# Reading the interface between a minibinder and an adhesin

A tryptophan, the largest of the amino acids, sits among valines, glutamines and charged residues in a site built mostly from β-strands. The site belongs to our target, an adhesin from Burkholderiaceae, shown here as what may be a single domain.

Target sequence: MQSIAVCAGLAGTPAAHAAGTFDGDWNVTLTCPKGADGASGYRYQFPVEIQQNVLHGEHGERDARGWLTLDGKLEPDGSATLVAQGLTVSPPHANTQAPYSYEVSAQFDATSGSGSRTTSRKCDFVFVKE

Starting minibinder, 68 residues long: MDIFDRFTAEQIEIIISLAIKKNPLYAKELFERMVKRALANPDDPSMLEKVEAAEKAFKKYGLEKLIS

The predicted pose of the binder on its target:
Amino acid sequence: MQSIAVCAGLAGTPAAHAAGTFDGDWNVTLTCPKGADGASGYRYQFPVEIQQNVLHGEHGERDARGWLTLDGKLEPDGSATLVAQGLTVSPPHANTQAPYSYEVSAQFDATSGSGSRTTSRKCDFVFVKE
Amino acid sequence: MDIFDRFTAEQIEIIISLAIKKNPLYAKELFERMVKRALANPDDPSMLEKVEAAEKAFKKYGLEKLIS
């Protein structure tokens, strides 16, 4: 009897989540500390939706200061590479609204997630399922 | 890299659907970027597939006129 097949499966099975586990409405808090170059820190909170392991969120209004979108896909194990896109205000490079993008490396479980920007200023992302 | 390269056509349909729900004018901008890229690379069928998937999302929400 064995629970064998069960025990063996548990020992060798990748930590995959059931389909739809991540789907729903989420909220993200993005926190960027003050930069070494003196750039101000900031914190955004905005909604994110996941459907069929595809993630999309938008902070702010298109063409407004601080506008940012977040897009990506989640793997069954909850890992994800997301892309943030937005408009920057650069110190002393302030007043220059230039497009930018960067990658976010993230990990999700059924109700929470975390991520970080993989280049430049280290920004942290905290995801909470609503 | 362009975000469109990271997704299959099926995933593009989902992303565009989610974007439409939040901000349909931004979703239109994404569509226009995909069309521009497809026109710049006429021998690349994968980008055309993604344009077609995005059109399907707009049609599903009754917003074909935004992208006509």
């Amino acid at each position: 009897m064995q629970s064998i097949a069960v025990c063996a499966g548990l020992a060798g099975t990748p930590a995959a989540h059931a389909a739809g586990t991540f789907d729903g409405d989420w909220n993200v808090t993005l926190t960027c500390p003050k930069g070494a170059d003196g750039a101000s820190g900031y914190r955004y909170q905005f909604p994110v939706e996941i459907q069929q392991n595809v993630l999309h969120g938008e902070h702010g209004e298109r063409d407004a200061r601080g506008w940012l979108t977040l897009d990506g896909k989640l793997e069954p194990d909850g890992s994800a590479t997301l892309v943030a896109q937005g408009l920057t205000v650069s110190p002393p490079h302030a007043n220059t609204q230039a497009p930018y993008s960067y990658e976010v490396s993230a990990q999700f479980d059924a109700t929470s997630g975390s991520g970080s920007r993989t280049t430049s200023r280290k920004c942290d992302f905290v995801f909470v399922k609503e | 890299m362009d975000i469109f390269d990271r997704f299959t056509a099926e995933q593009i349909e989902i992303i565009i659907s989610l974007a439409i729900k939040k901000n349909p004018l931004y979703a239109k901008e994404l569509f226009e970027r995909m069309v521009k890229r497809a026109l710049a690379n006429p021998d690349d069928p994968s980008m055309l597939e993604k344009v077609e998937a995005a059109e399907k999302a707009f049609k599903k929400y009754g917003l074909e006129k935004l992208i006509s």

Every structure here is predicted, and each binding outcome is inferred from those predictions rather than measured.

The binder meets the target with its N-terminal loop, helix 1, helix 2 and the loop between those helices. Each design adds mutations to the reference, meaning the best design so far, which at first is the starting sequence.

## 1. I3→L

If I introduce I3→L, does binding go down? No, it is predicted to go up. In the binder's N-terminal loop, isoleucine and leucine both rest against target V83 and Q85. The partners are unchanged, so a better fit from leucine's different branching is only an inference. This design becomes the reference.

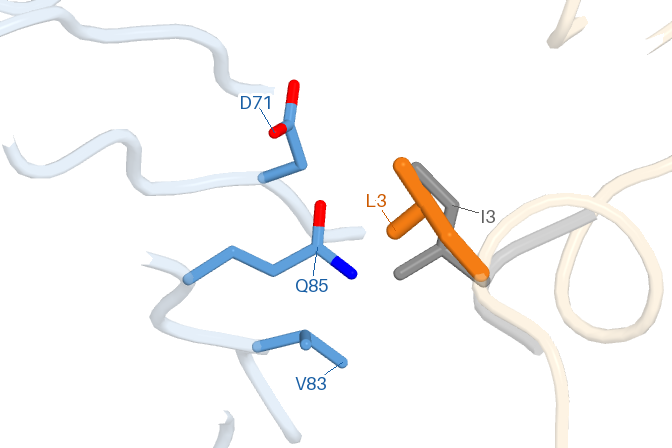
I3→L is shown with the old side chain in gray, the new one in orange, and target D71, V83 and Q85 in blue. Throughout, dashed lines are the polar contacts of just the one model drawn; the text goes by what most predictions agree on, which may be fewer bonds.

## 2. Y26→L

If Y26→L goes into the binder, is the complex more or less stable? Much less stable, by prediction. Y26 on helix 2 lies against target W67 and T69. Leucine keeps both and adds target E58, while binder L3 reaches target D71. Despite these additions, leucine may be a poor substitute for a flat aromatic ring beside the tryptophan. Y26 stays.

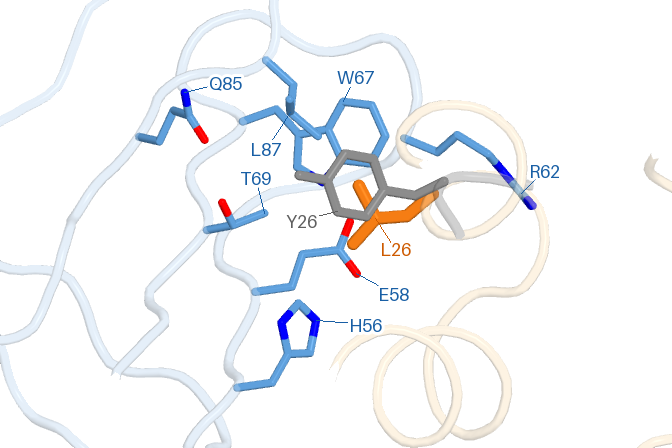
Y26→L is shown with target residues including E58, W67 and T69.

## 3. I14→L/R33→Q

What does I14→L/R33→Q do to binding? It greatly weakens predicted binding. I14 on helix 1 contacts target Q51, Q52 and V54, whereas leucine loses Q51. On helix 2, glutamine gives up R33's now faint contact with target Q85. Binder L18 gains target V54, apparently without making up the difference. Either mutation could be responsible, and neither is kept.

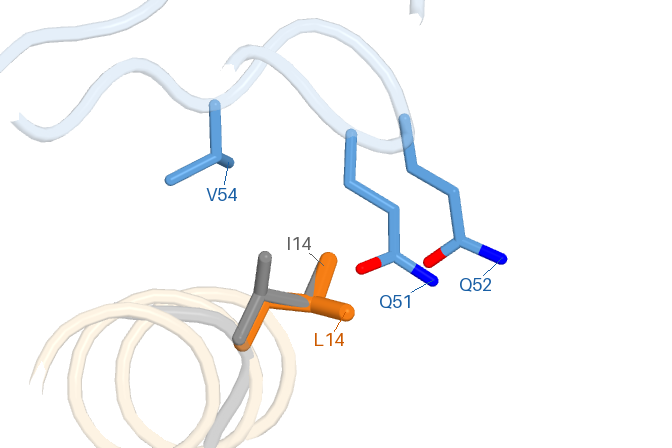
I14→L appears beside target Q51, Q52 and V54.

## 4. E29→P

Does E29→P leave the binder holding the target better or worse than the reference? Far worse, in the prediction. E29 forms a salt bridge with target R62, and the proline variant cannot be placed reliably on the target. Proline removes the charge and lacks the backbone NH that helices use for hydrogen bonding, so it may also distort helix 2. E29 stays.

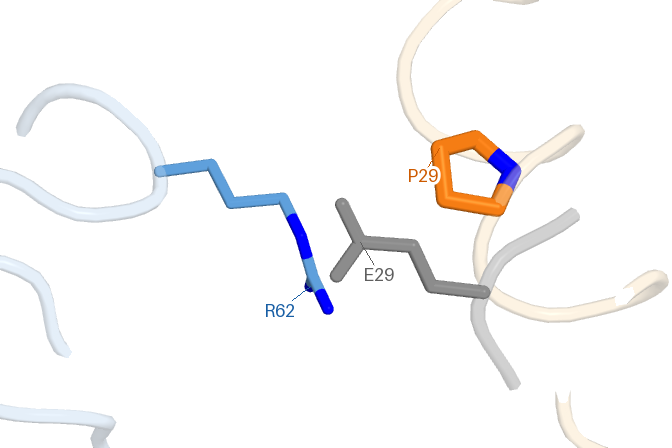
E29→P is drawn with target R62.

## 5. R33→Y

So if I introduce R33→Y, does binding go down? Yes, predicted binding drops. R33 only grazes target Q85, and tyrosine finds no lasting partner, although binder L3 gains target D71. So small a contact hardly explains the drop; arginine's charge or its greater tendency to form a helix may matter. The reference is unchanged.

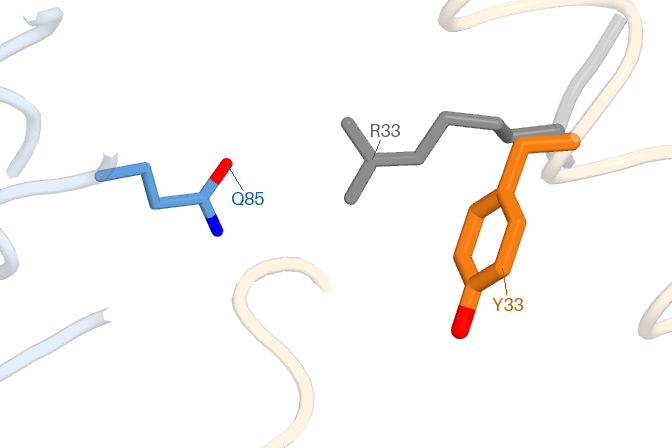
R33→Y is shown with target Q85.

## 6. L3→A

With L3→A in the binder, is the complex more or less stable? It is computed to be much less stable. Leucine spans target V83 and Q85, but alanine reaches only Q85. New contacts from binder F4 to target D71 and binder Q11 to target K73 do not compensate. Position 3 probably needs enough nonpolar bulk to cover the valine, and L3 is retained.

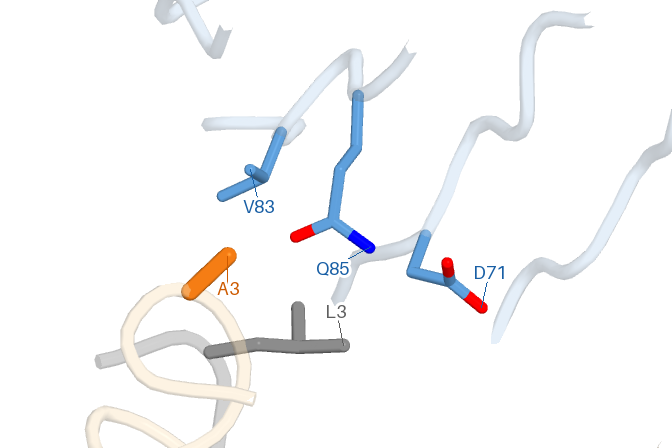
L3→A appears with target D71, V83 and Q85.

## 7. Q11→S/K21→L

What does Q11→S/K21→L do to binding? It sharply weakens modelled binding. On the reference's helix 1, Q11 leans on target V54 and K21 makes a salt bridge with target E49. The variant's position on the target is uncertain. A shorter side chain at 11 and a lost charge at 21 are both plausible causes, and both mutations are dropped.

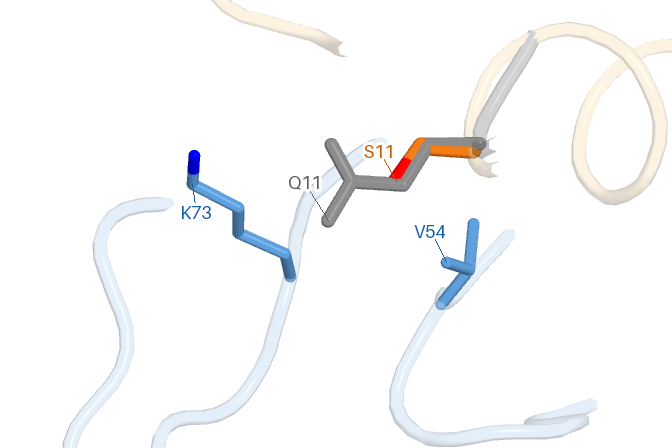
Q11→S is shown near target V54 and K73, with the variant laid onto the reference's pose.

## 8. R6→K

Does R6→K leave binding better or worse than in the reference? Far worse, by prediction. In the N-terminal loop, R6 makes a backbone hydrogen bond to target K73, lies against target V83 and E103, and forms a salt bridge with that glutamate. Lysine preserves all of this, and binder M1 gains target V83, so the contacts do not explain the loss. Arginine's flat guanidinium group may suit the spot better than lysine's amine. R6 stays.

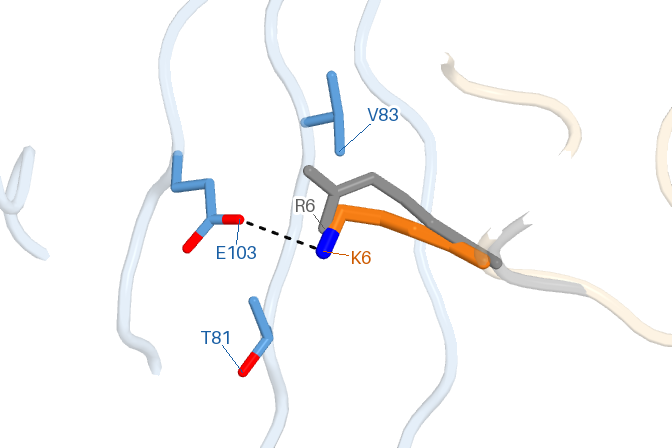
R6→K is drawn with target T81, V83 and E103.

## 9. L18→S/K22→I

If I introduce L18→S/K22→I, does binding go down? Yes, it is predicted to fall steeply. L18 on helix 1 covers target E49, Q51 and H56; serine hydrogen-bonds to E49 and keeps H56 but loses Q51. K22 brushes target P47 and E58, and isoleucine extends that light touch to H56 and G57.

Binder L3, K21 and Y26 also gain packing against target D71, E49 and H56, respectively. Lost nonpolar bulk at 18 may outweigh all this, though the mutations are not tested separately. Neither is kept.

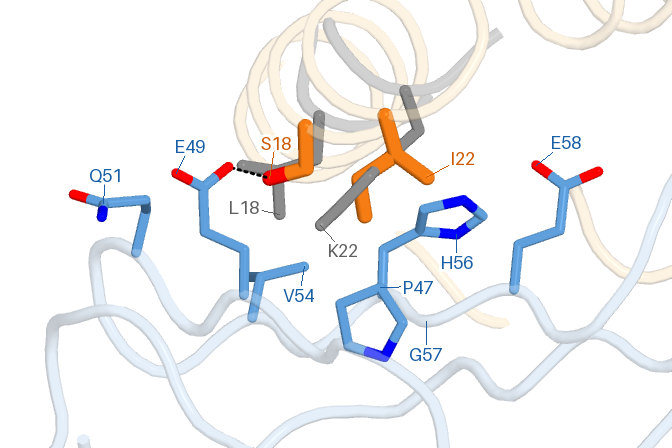
L18→S/K22→I appears with target residues including P47, E49, Q51, H56 and E58.

## 10. E10→S/L18→M

If E10→S/L18→M goes into the binder, is the complex more or less stable? More stable, in the prediction. Methionine keeps leucine's contacts with target E49, Q51 and H56 and adds V54 and L55. Earlier in helix 1, E10 skims target Q52, while serine has no steady partner.

Methionine's long, flexible chain may settle more fully along the strands, but removing the charge at 10 could also help. Both mutations join L3 in the new reference.

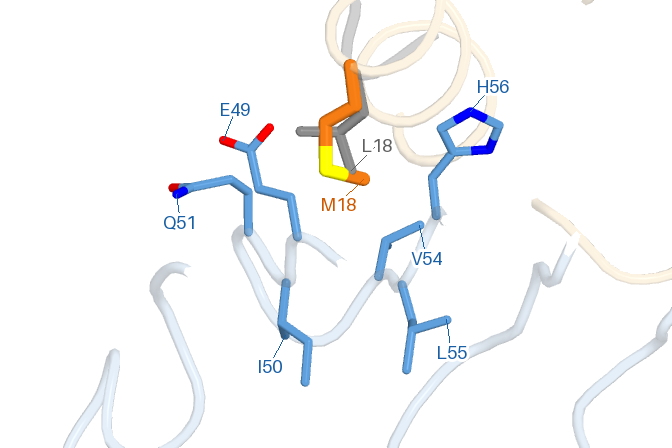
L18→M is shown with target E49, I50, Q51, V54, L55 and H56.

## 11. R33→H

What does R33→H do to binding? It weakens predicted binding. Histidine loses arginine's marginal contact with target Q85. Elsewhere, binder L3 gains target D71, while binder R6 loses its packing against target E103. As with tyrosine here, the cost may be indirect, arising from charge or helix stability. R33 stays.

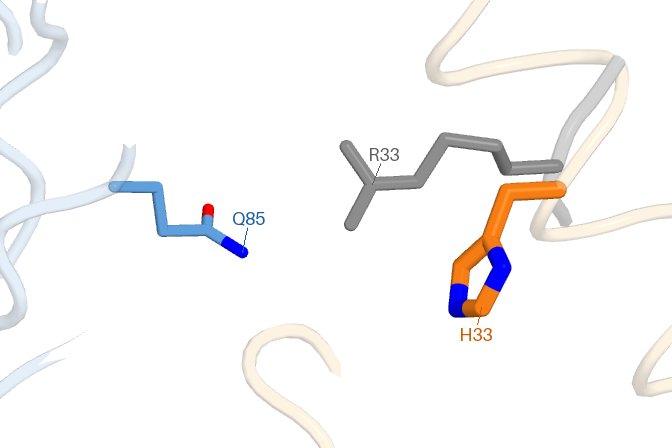
R33→H is drawn with target Q85.

## 12. I15→L/K21→R

Does I15→L/K21→R leave binding better or worse than in the reference? Neither; predicted binding looks about equal. I15 on helix 1 touches target V54, and leucine adds H56 and D71. Arginine preserves K21's salt bridge to target E49. Target D71 also trades binder F7 for L3, and binder Y26 gains target H56. These conservative mutations seem to rearrange contacts without net benefit, so the reference stands.

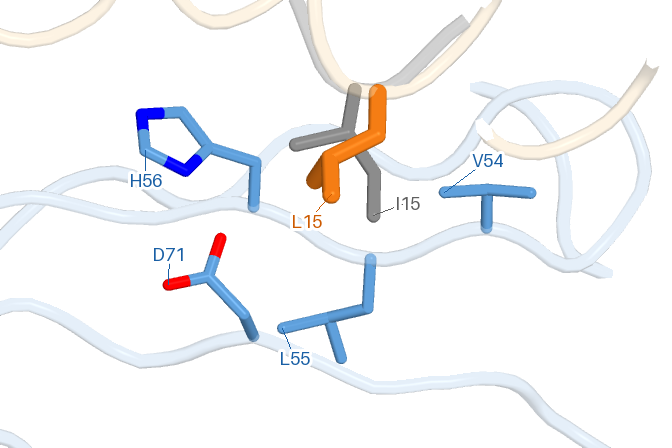
I15→L appears beside target V54, L55, H56 and D71.

## 13. R6→E/K22→F

So if I introduce R6→E/K22→F, does binding go down? Yes, computed binding drops a long way. Glutamate keeps the backbone hydrogen bond to target K73 but loses V83 and E103, salt bridge included. Where K22 only grazes target P47, H56 and E58, phenylalanine presses against them and against V48, E49 and G57.

Meanwhile, binder N23 loses its hydrogen bond and packing with target E58, binder F7 shifts from target D71 to K73, and binder I15 picks up D71. Charge repulsion at 6 is a likely cost, and the bulky ring at 22 may disturb N23. Neither mutation is kept.

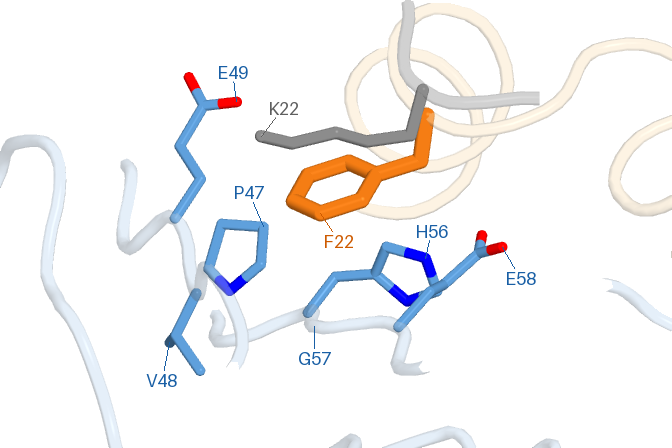
K22→F is shown with target P47, V48, E49, H56, G57 and E58.

## 14. F7→Y/I14→H

With F7→Y/I14→H in the binder, is the complex more or less stable? It is predicted to be much less stable. In the reference, loop residue F7 lies over target D71 and G72, and I14 meets target Q51, Q52 and V54. The variant yields no trustworthy arrangement. Added polarity at either position may spoil close packing, and the reference keeps F7 and I14.

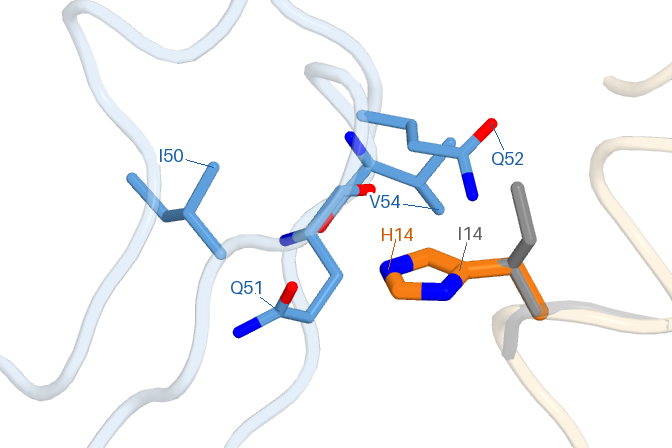
I14→H is shown near target I50, Q51, Q52 and V54, with the variant superimposed on the reference's pose.

## 15. R6→K/E29→L

What does R6→K/E29→L do to binding? It greatly weakens modelled binding. Lysine retains R6's links to target K73 and V83 and the salt bridge to E103, but loses the packing against E103. Leucine at 29 loses target R62 altogether. Binder F7 moves from target D71 to K73 as binder L3 gains D71. Since R6→K alone is costly in design 8, the share owed to E29→L is unclear. Both are discarded.

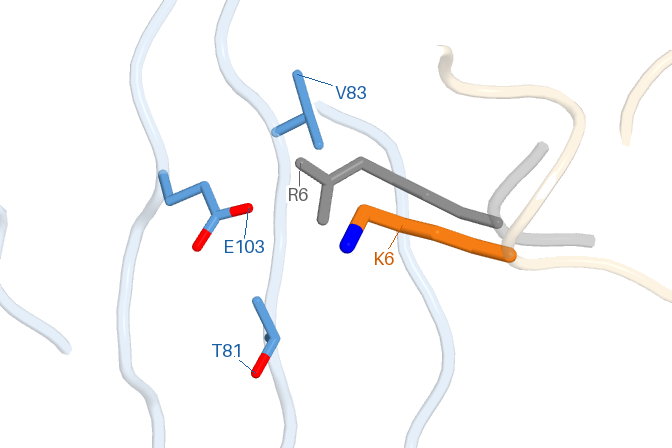
R6→K appears with target T81, V83 and E103.

## 16. I14→Y/M18→E

Does I14→Y/M18→E leave binding better or worse than in the reference? Far worse, by prediction. I14 and M18 share target Q51 and V54, with I14 also reaching Q52 and M18 reaching E49, L55 and H56. The variant has no dependable placement. Tyrosine may be too bulky, or glutamate may be repelled by target E49. The reference is unchanged.

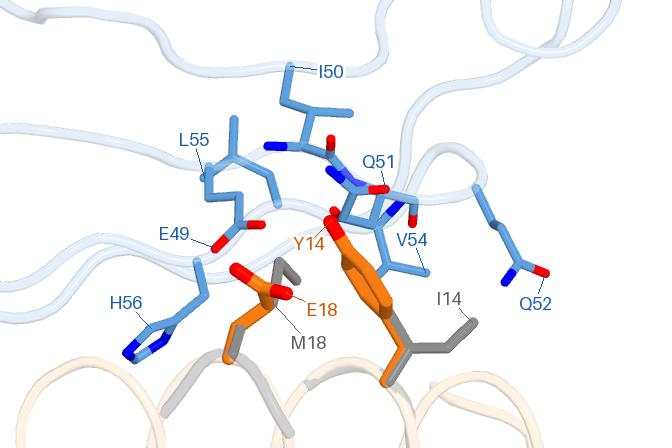
I14→Y/M18→E is laid onto the reference's pose, with target residues including E49, Q51, Q52, V54 and H56.

## 17. R6→H/M18→N

If I introduce R6→H/M18→N, does binding go down? Yes, it is expected to drop sharply. The new contacts cannot be read with confidence. Histidine, short and mostly neutral, is unlikely to reproduce R6's salt bridge with target E103, and polar asparagine lacks methionine's reach across target V54 and its neighbors. Either could account for the loss, and neither is carried forward.

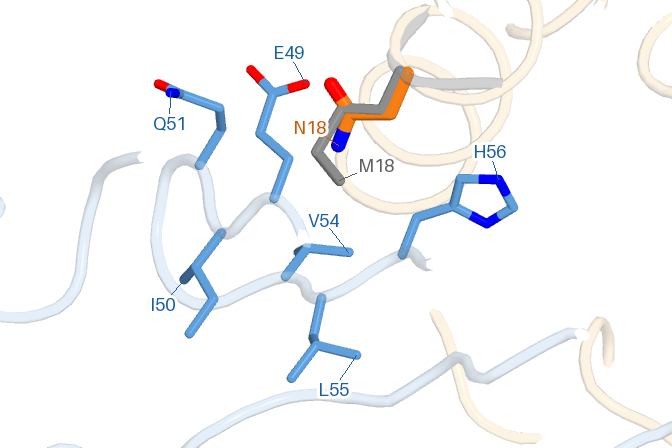
M18→N is overlaid on the reference's pose, with target residues including E49, Q51, V54 and H56.

## 18. L3→D/K21→Y

If L3→D/K21→Y goes into the binder, is the complex more or less stable? Much less stable, as computed. How this variant sits on the target is unresolved. Aspartate would put a charge where L3 meets target V83 and Q85, and tyrosine cannot replace K21's salt bridge to target E49. Both may contribute, and the reference stands.

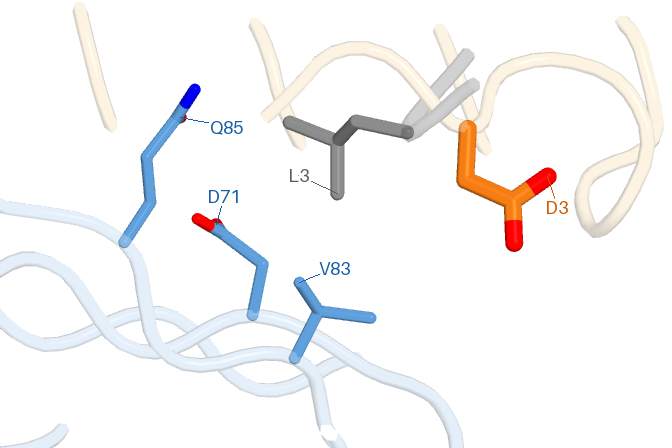
L3→D is drawn with target D71, V83 and Q85.

## 19. R6→H/I14→N

What does R6→H/I14→N do to binding? It severely weakens predicted binding. With no reliable model of this complex, the explanation rests on the old contacts. Histidine probably forfeits R6's charge pairing with target E103, while asparagine removes the nonpolar surface that I14 offers target Q51, Q52 and V54. Their effects cannot be separated, and neither is kept.

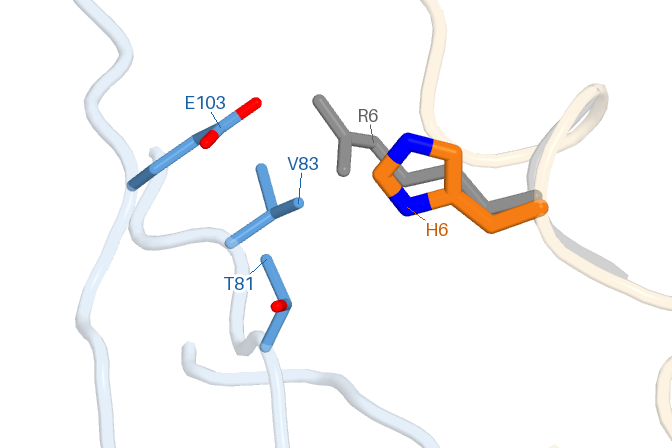
R6→H appears with target T81, V83 and E103.

## The best design

Design 10 is the best overall. It carries I3→L/E10→S/L18→M, has a confidently modelled interface, and is predicted to bind far better than the starting minibinder.

Final sequence: MDLFDRFTASQIEIIISMAIKKNPLYAKELFERMVKRALANPDDPSMLEKVEAAEKAFKKYGLEKLIS

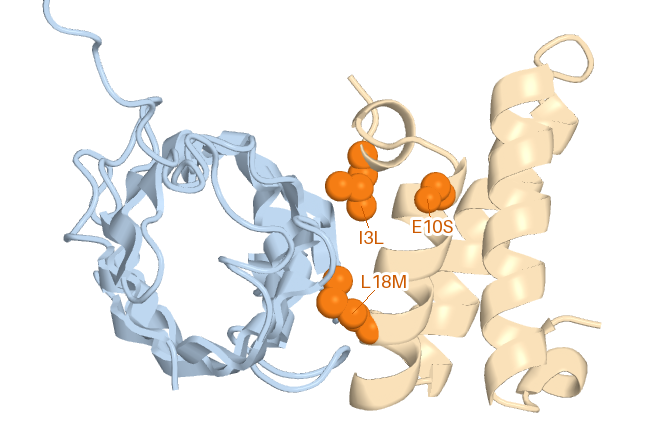
The whole final complex shows the target in pale blue, the binder in pale orange, and the side chains changed by I3→L/E10→S/L18→M as orange spheres.

## What this target wants from a binder

The predictions favor nonpolar side chains over the target's valines. At target V83, binder position 3 does best with leucine, ahead of isoleucine and far ahead of alanine. Around target V54, helix 1 supplies Q11, I14, I15 and M18. Methionine is favored at 18, though its gain comes together with S10, and leucine is tolerated at 15 alongside K21→R.

They also favor an aromatic ring at binder position 26, where tyrosine against target W67 and T69 far outperforms leucine. Binder F7 covers target D71 and G72, A19 meets target H56, and N23 hydrogen-bonds to target E58, but their individual worth is untested.

Complementary charges complete the modelled interface: binder R6 with target E103, binder K21 (or arginine) with target E49, and binder E29 with target R62. The evidence is clearest at 6, where even lysine falls far short. Arginine is also preferred at 33, despite its minimal contact.

The predictions argue against shrinking position 3, replacing R6, R33 or the ring of Y26, and putting proline at 29. Less certainly, because these mutations come in pairs, they disfavor replacing I14, placing polar or charged residues at 3 or 18, and removing the charge at 21 or 29. Extra contacts alone are a poor guide, since several designs gain them and are still predicted to bind much worse.